# Aromatic and polar recognition in a minibinder against UPF0483 protein AGAP003155

A site that mixes aromatic side chains with charged and polar loops poses a double problem. A binder must cover the nonpolar surface while replacing the hydrogen bonds that nearby polar groups would otherwise make with water. Such a site on UPF0483 protein AGAP003155 was the target of a 65-residue helical minibinder. All structures and binding effects here came from computation, and none was measured.

Target sequence: MGSEGDADANQRKPRFLCLHGFRTSGQILKKQVFDKWPTQVVENLDLVFVDAPFPCQGKSEVEGIFDPPYYEWFQFNKEFTEYQNFDKCLAYIEECFIKHGPFDGLLGFSQGAILSGALPGLQEKGVALTKVPKIKYLIIIGGAQFKNESVAEKAYSSSITCPSVHFLGEQDYLKKYGIELLESYVDPVVIHHPKGHTIPRFDEKGLETMLSFIEKVQAEISK

Starting binder: MFLELFEPQFNRSQLEELIESLRSFPLDDEDRRILERIEEDFRNVKDEREAFDLYLRAKVFADLQ

In silico complex, binder last:
């Protein structure tokens, strides 16, 4: 005889704070993820989308494709070596963890991927997220390293042991830098896709890889 | 623009090729209107900076297809 609670009471969805790209929004990232990813993936994740703290201060690459408003995590110079409002960005993300948490990990796209890929290292060094539990899992889509030397030293000087899955686009101009980011990680999982700088659909191999990653995370958080 | 920080090689022929390839996609009415706006903006491009900005926007659109 089944009961209304036939669901496994020990299963919970891993919960990810989702960080969108430069001059986009939480709603845009949500739209892209839910449009591209199959039910098999998204039903097994608890995804929380937040807007970055600063309104867009210029033109967005998604203007005319996705509706405003658009937001920025922080501002930067042409060389990507000096950042404005970076300390406020880090404090804002910590507040998101406190207000909306607990989280098992981060999902980041583009500027959000650069942040997500660096935050575990910055946390370990006491630079960011010092009032919240250790970040455990990462989903990185179109990532790269920070180029600012002080930030990079803190983020990447020690290997990042968080289990991670990295999406690398074959037509993504940042692919080279996403590969460079992998060098900072212990046993990163990689999903290649044929598109550029975007949230891709899965092919059969990529879907199998992603489901295996999610299953591993689910098993670990259920212990 | 975020992608420009990591500087792809860019010339106008890449923009022209991308727009041409988008014309062959089986776009719905909403996406067709987006492409028409991109095509109009291409006709009005005044300098290499505008061309590059338009290229990045067209790439975003193409990658969504």
């Amino acid at each position: 005889m089944g009961s209304e609670g036939d669901a496994d009471a020990n299963q919970r969805k891993p919960r990810f704070l989702c960080l969108h790209g430069f001059r986009t929004s939480g709603q845009i990232l949500k739209k892209q993820v839910f449009d591209k990813w199959p039910t098999q993936v998204v039903e097994n994740l608890d995804l929380v989308f937040v807007d970055a703290p600063f309104p867009c201060q210029g033109k967005s690459e998604v203007e005319g494709i996705f509706d405003p408003p658009y937001y920025e995590w922080f501002q930067f110079n042409k060389e990507f070596t000096e950042y404005q409002n970076f300390d406020k960005c880090l404090a804002y993300i910590e507040e998101c963890f406190i207000k909306h948490g607990p989280f098992d990990g981060l999902l980041g796209f583009s500027q959000g991927a650069i942040l997500s890929g660096a935050l575990p290292g910055l946390q370990e060094k006491g630079v960011a997220l010092t009032k919240v539990p250790k970040i455990k899992y990462l989903i990185i889509i179109g990532g790269a390293q920070f180029k600012n030397e002080s930030v990079a030293e803190k983020a990447y000087s020690s290997s990042i042991t968080c289990p991670s899955v990295h999406f690398l686009g074959e037509q993504d101009y940042l692919k080279k830098y996403g590969i460079e980011l992998l060098e900072s990680y212990v046993d990163p999982v990689v999903i290649h896709h044929p598109k550029g700088h975007t949230i891709p659909r899965f092919d059969e191999k990529g879907l199998e890889t992603m489901l295996s990653f999610i299953e591993k995370v689910q098993a670990e958080i259920s212990k | 623009m975020f992608l420009e920080l990591f500087e792809p090689q860019f010339n106008r022929s890449q923009l022209e090729e991308l727009i041409e390839s988008l014309r062959s996609f089986p776009l719905d009415d909403e996406d067709r209107r987006i492409l028409e706006r991109i095509e109009e903006d291409f006709r009005n491009v005044k300098d290499e900076r505008e061309a590059f900005d338009l290229y990045l926007r067209a790439k975003v659109f193409a990658d969504l297809q």

At the start, the binder's first helix laid F2, L5 and F6 against a largely aromatic target surface, with L3 beside target E61 and H197. Its fourth helix ran along the target loop from E61 to F66 and also reached Y173 and G196 to T198. Each round was built on and compared with the baseline, the best design up to that point.

## Round 1: D53H

D53H was computed to be favorable, and it entered the baseline. Neither aspartate nor histidine at this position in the binder's fourth helix kept a lasting contact with the target. Removing a negative charge may have helped indirectly, but the contacts did not explain the gain.

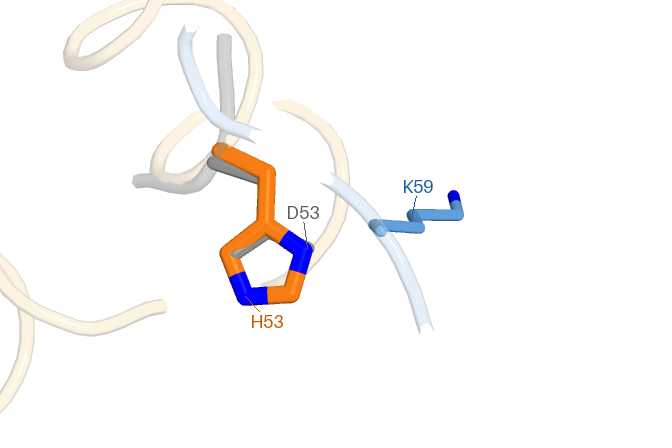
D53H is shown with target K59, with the old side chain gray, the new one orange and the target's residues blue. Throughout, dashed lines are the polar contacts of just the one model drawn; the text goes by what most predictions agree on, which may be fewer bonds.

## Round 2: L5D/H53Y/V60L

With L5D/H53Y/V60L, predicted affinity fell sharply. Binder L5 had rested against target F76, K78 and F80; aspartate kept F76 but turned toward K147 and hydrogen-bonded to Y83. Binder L60 exchanged target E61 for V62 and F66 while retaining I65, and Y53 stayed clear of the target. The pose shifted, and binder F2 and L3 lost their backbone hydrogen bonds to target E61. Placing a charge on an aromatic patch was a plausible cause, though not an isolated one.

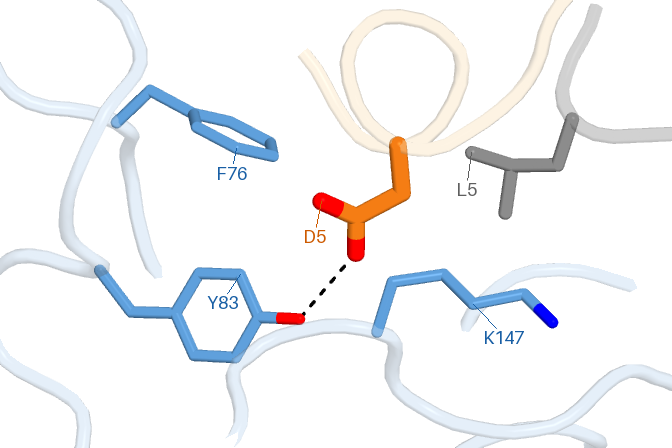
L5D is shown with target F76, Y83 and K147, the old binder laid onto the new pose.

## Round 3: F2S/L3R/L5E

F2S/L3R/L5E was predicted to destabilize the complex severely. Binder F2 had sat among target F22, F76, S110, Q111 and I114, whereas serine only grazed F76. Binder E5 likewise made just faint contact, with target F80 and K147. Binder R3 gained a salt bridge to target E61 and a hydrogen bond to Y173, but these apparently could not repay the nonpolar contact lost from the first helix.

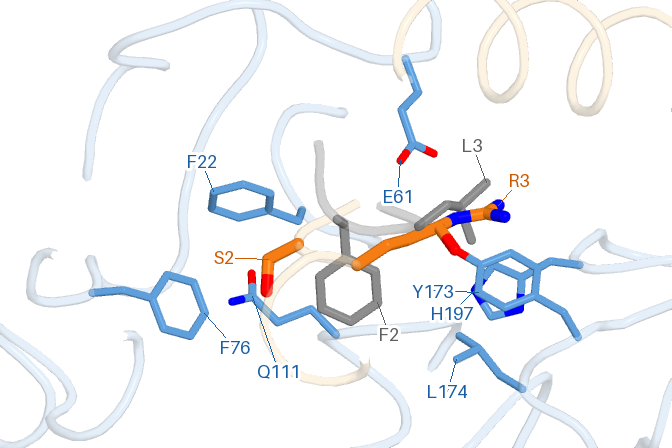
F2S and L3R are shown with target residues including F22, E61, F76 and Y173.

## Round 4: M1R/I34T/V60W

By the model, M1R/I34T/V60W made the design far less likely to bind. Arginine at the binder's N-terminus came close to the like charge of target R23, and threonine in the third helix loosened the contact that I34 had made with target I65. Binder W60 left I65, reached target Q32, V62, F66 and F109, and hydrogen-bonded to E61. The backbone bonds from binder F2 and L3 to that glutamate disappeared, so bulk, repulsion or both may have unsettled the first helix.

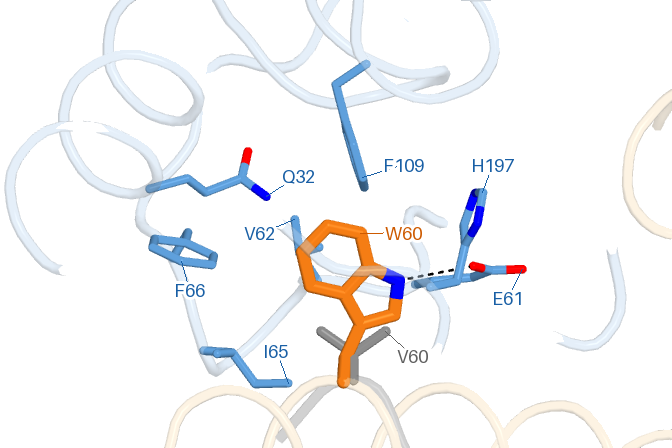
V60W is shown with target residues including Q32, E61, V62, F66 and F109.

## Round 5: L3I/I34V/D63A

L3I/I34V/D63A was computed to be strongly unfavorable. The model could not place this binder reliably, so its new contacts were unknown. In the baseline, binder L3 had touched target E61 and H197, I34 had touched I65, and D63 had hydrogen-bonded to the backbone of G196 and H197. Alanine cannot make those side-chain bonds, which made it a suspect, although either conservative replacement could also have contributed.

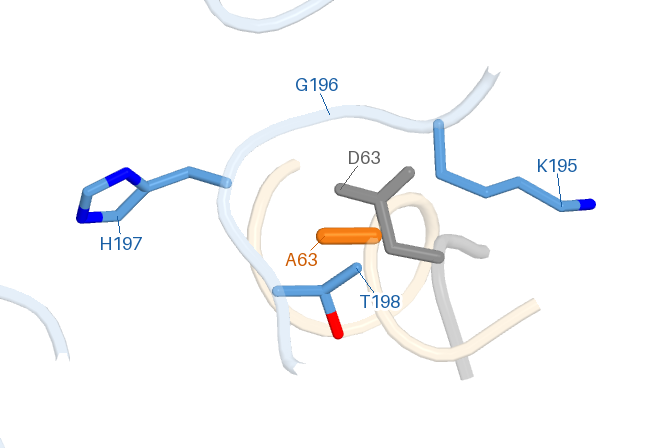
D63A is shown with target K195, G196, H197 and T198.

## Round 6: K59E

Predicted affinity dropped steeply with K59E alone. The lysine, in the binder's fourth helix, had only brushed target Q171 and Y173, and the glutamate brushed G196 and H197 instead. Yet the pose moved, and binder F2 and L3 lost their backbone bonds to target E61. Such light contacts did not account for the effect; a charge reversal near target D172 and the binder's own D63 may have been responsible.

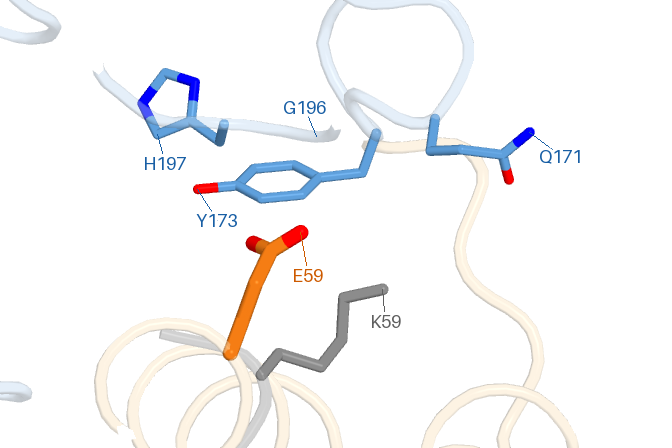
K59E is shown with target Q171, Y173, G196 and H197.

## Round 7: L5A/R57E/F61I

L5A/R57E/F61I was predicted to destabilize the complex greatly. The binder adopted a different pose, in which A5 had no persistent partner. Binder R57 had lain against target E61 and hydrogen-bonded to the backbone of E63; glutamate ended up by Y173, L174 and H197, close to the like charge of D172. Binder I61 met target Y177, where phenylalanine had met I65. Both helices had lost original contacts, so no single replacement could be blamed.

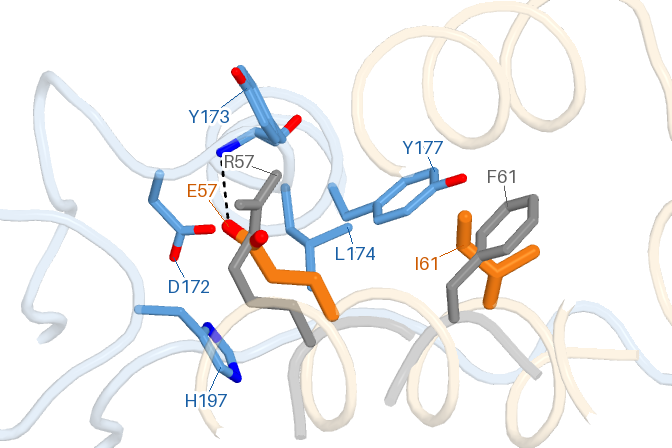
R57E and F61I are shown with target D172, Y173, L174, Y177 and H197, the old binder laid onto the new pose.

## Round 8: N44R

N44R was computed to be roughly neutral and was not kept. Neither side chain at this position in the binder's third helix engaged the target, so the added charge presumably had nothing there to attract or repel.

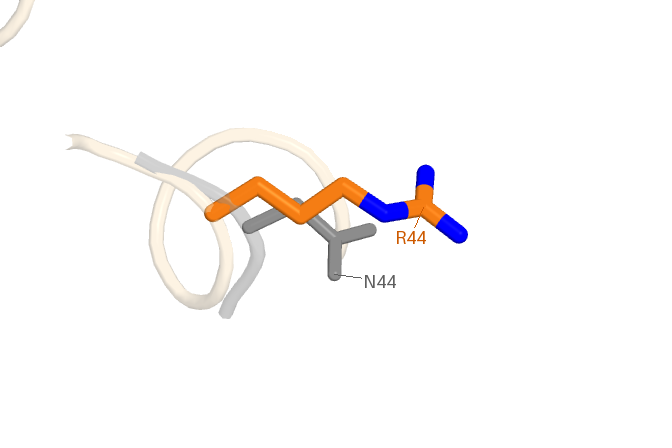
N44R is shown, with no target residue close enough to be drawn.

## Round 9: F2Y

F2Y left the design much less likely to bind, by the model. Tyrosine kept target F22 and Q111 and hydrogen-bonded to S110 and the Q111 backbone, but gave up F76, I114 and the backbone bond to E61. Binder L3 also lost target E61's hydrogen bond and its contact with H197, while L5 lost F76. The added hydroxyl seemed to find polar partners only by pulling the first helix out of its seat.

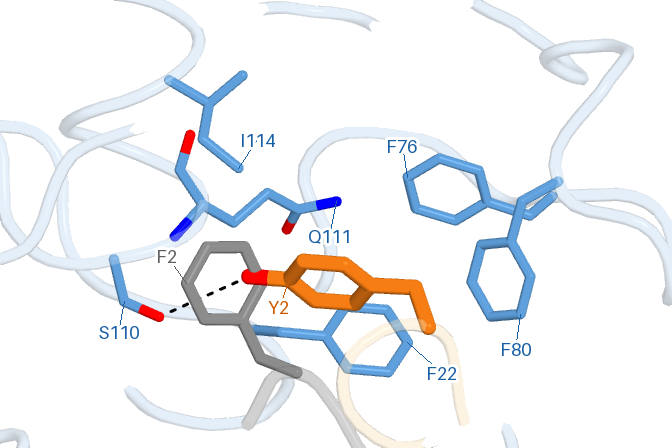
F2Y is shown with target F22, F76, F80, S110, Q111 and I114, the old binder laid onto the new pose.

## Round 10: F2S/L5E/L15I

For F2S/L5E/L15I, the fall in predicted affinity was large. Binder S2 touched target F76 and F80 but none of phenylalanine's other partners, and E5 lay against F80 and K147. Position 15, in the second helix, remained outside the interface. Binder M1 moved onto target I114 and L174, but evidently did not compensate for the missing ring and leucine.

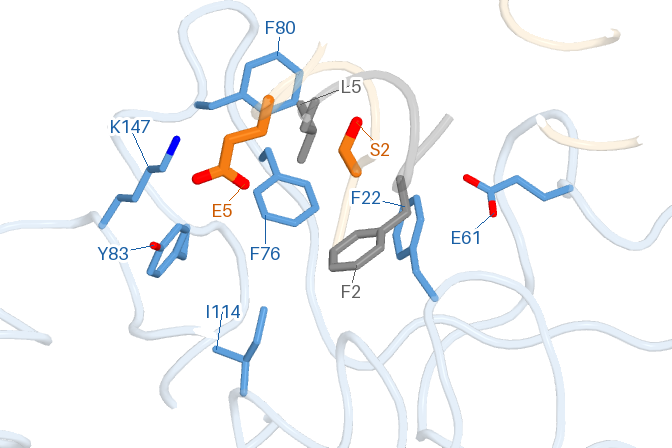
F2S and L5E are shown with target residues including F22, F76, F80, I114 and K147.

## Round 11: L5E/S13K/D63N

L5E/S13K/D63N was computed to be unfavorable. Binder E5 traded the leucine's contacts for a hydrogen bond to target Y83, and binder F2 came away from target F22, F76 and S110 as M1 moved in. Binder N63 preserved the hydrogen bond to the target G196 backbone but not the one to H197, while position 13 made no contact before or after. Either interface replacement could have carried the cost.

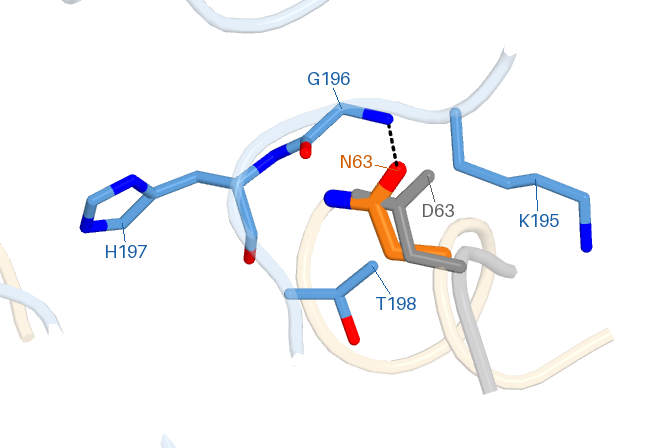
D63N is shown with target K195, G196, H197 and T198.

## Round 12: F25M/I38F/D41E

F25M/I38F/D41E was predicted to stabilize the complex, and all three replacements joined D53H in the baseline. In the binder's third helix, F38 reached target I65, which I38 had not, while binder I34 relinquished that contact. Binder R57 gained contact with target E63, and V60 lost E61. Positions 25 and 41 stayed off the target. A larger nonpolar side chain covering I65 was the most direct explanation, but I38F was never tested alone.

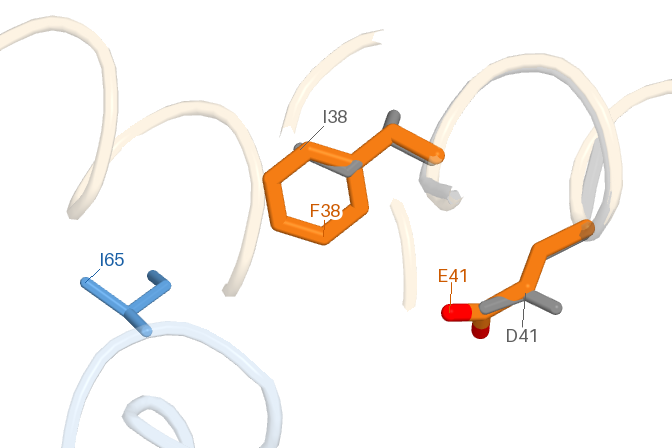
I38F and D41E are shown with target I65.

## Round 13: S24A/R49E/A58V

Predicted affinity held about level with S24A/R49E/A58V, and the baseline stood. None of these positions, in the binder's second and fourth helices, contacted the target in either form, which probably explained why even a charge reversal was tolerated. Binder K59 gained a hydrogen bond to the target Q171 backbone without evident benefit.

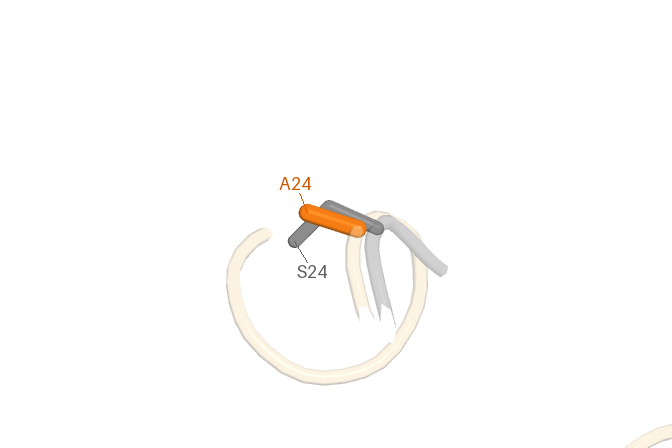
S24A is shown, with no target residue near enough to appear.

## Round 14: E7M/F42A/D47N

After E7M/F42A/D47N the design was about as likely to bind as before, by the model, and these replacements were not retained. Binder E7, just past the first helix, had both touched and hydrogen-bonded to target Y173. Methionine kept only the contact, suggesting that the bond was dispensable. Binder positions 42 and 47 lay outside the interface.

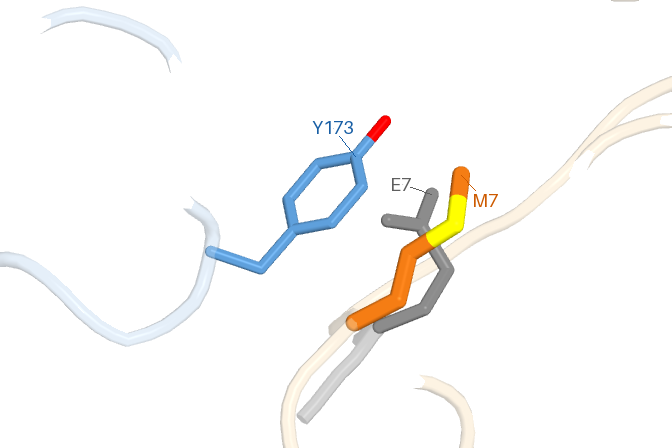
E7M is shown with target Y173.

## Round 15: L3Y/E4K/L64E

L3Y/E4K/L64E was predicted to destabilize the complex. Near the binder's C-terminus, E64 kept the leucine's contact with target F66, formed a salt bridge with K36 in place of a backbone hydrogen bond, and bonded to Q32. Binder K4 reached target F80. However, binder Y3 only skimmed target E61 and left H197, and neither it nor F2 retained a backbone bond to E61. The disturbance at the N-terminus may have outweighed the new polar pairs.

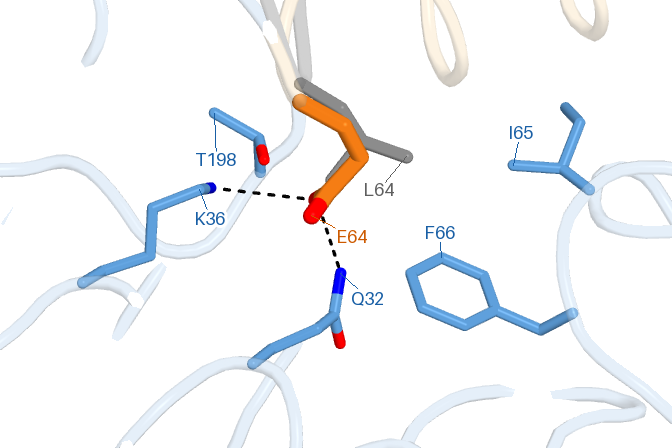
L64E is shown with target Q32, K36, I65, F66 and T198.

## Round 16: L5E

L5E by itself lowered predicted affinity. The glutamate abandoned target F76, K78 and F80 to hydrogen-bond with Y83 and the K147 backbone, and binder F2 lost target S110 and its backbone bond to E61. This isolated a cost that earlier combinations had only suggested. Leucine probably served both to cover the aromatic patch and to hold its neighbors in position.

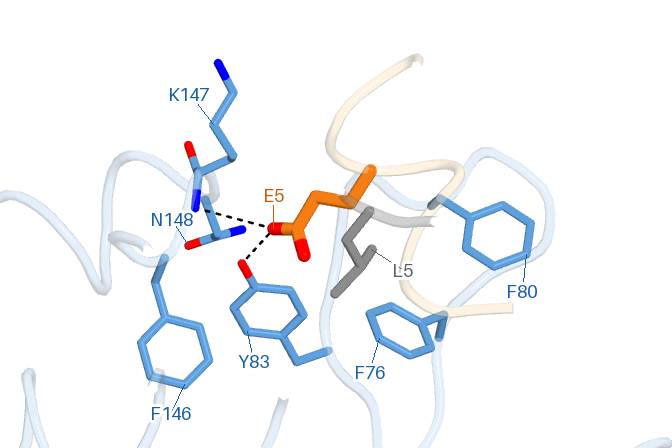
L5E is shown with target residues including F76, F80, Y83 and K147, the old binder laid onto the new pose.

## Round 17: E30R

E30R was computed to make no real difference, and the baseline was unchanged. Arginine in the binder's third helix reached the target I65 backbone, where glutamate had made no stable contact. A hydrogen bond from so flexible a side chain may have been worth little more than the bonds to water that it displaced.

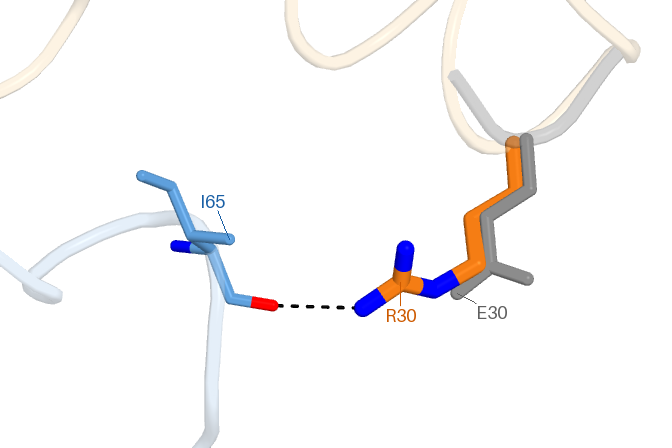
E30R is shown with target I65.

## What the target wants from a binder

The best design was the one from round 12, carrying F25M/I38F/D41E/D53H. Its interface was modelled with confidence, and its predicted affinity was far above that of the start.

Final binder: MFLELFEPQFNRSQLEELIESLRSMPLDDEDRRILERFEEEFRNVKDEREAFHLYLRAKVFADLQ

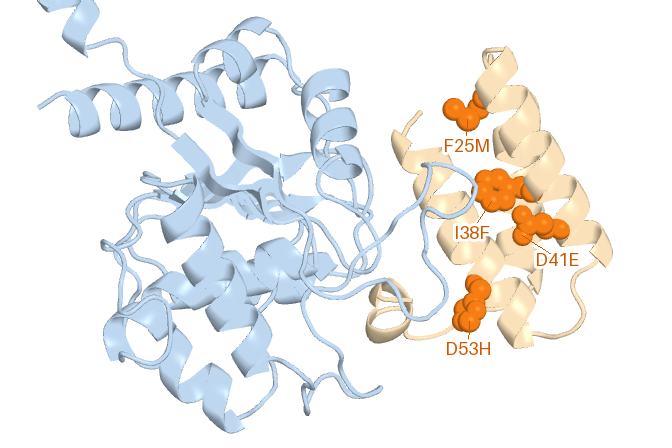
The final complex is shown with the target pale blue, the binder pale orange and the side chains that differ from the start as orange spheres.

The predictions favored a nonpolar first helix, with phenylalanine at binder position 2 among target F22, F76 and I114, and leucine at position 5 across F76 and F80. Binder F2 and L3 also made backbone hydrogen bonds to target E61, which many of the poorer designs lost. Binder F6, never varied, covered target Y173, L174 and Y177.

Elsewhere, the preferred arrangement surrounded target I65 with binder F38, V60 and F61, set R57 against the acidic E61 and E63, and presented D63 to the G196 and H197 backbone, although these positions were changed only in combinations. Single replacements supported lysine over glutamate at binder position 59 and histidine over aspartate at 53.

The predictions argued against a hydroxyl on the ring at position 2, acidic side chains at 5 or 59 and, less certainly, extra bulk at 3 or 60. New hydrogen bonds and salt bridges did not rescue designs in which the first helix had lost its fit.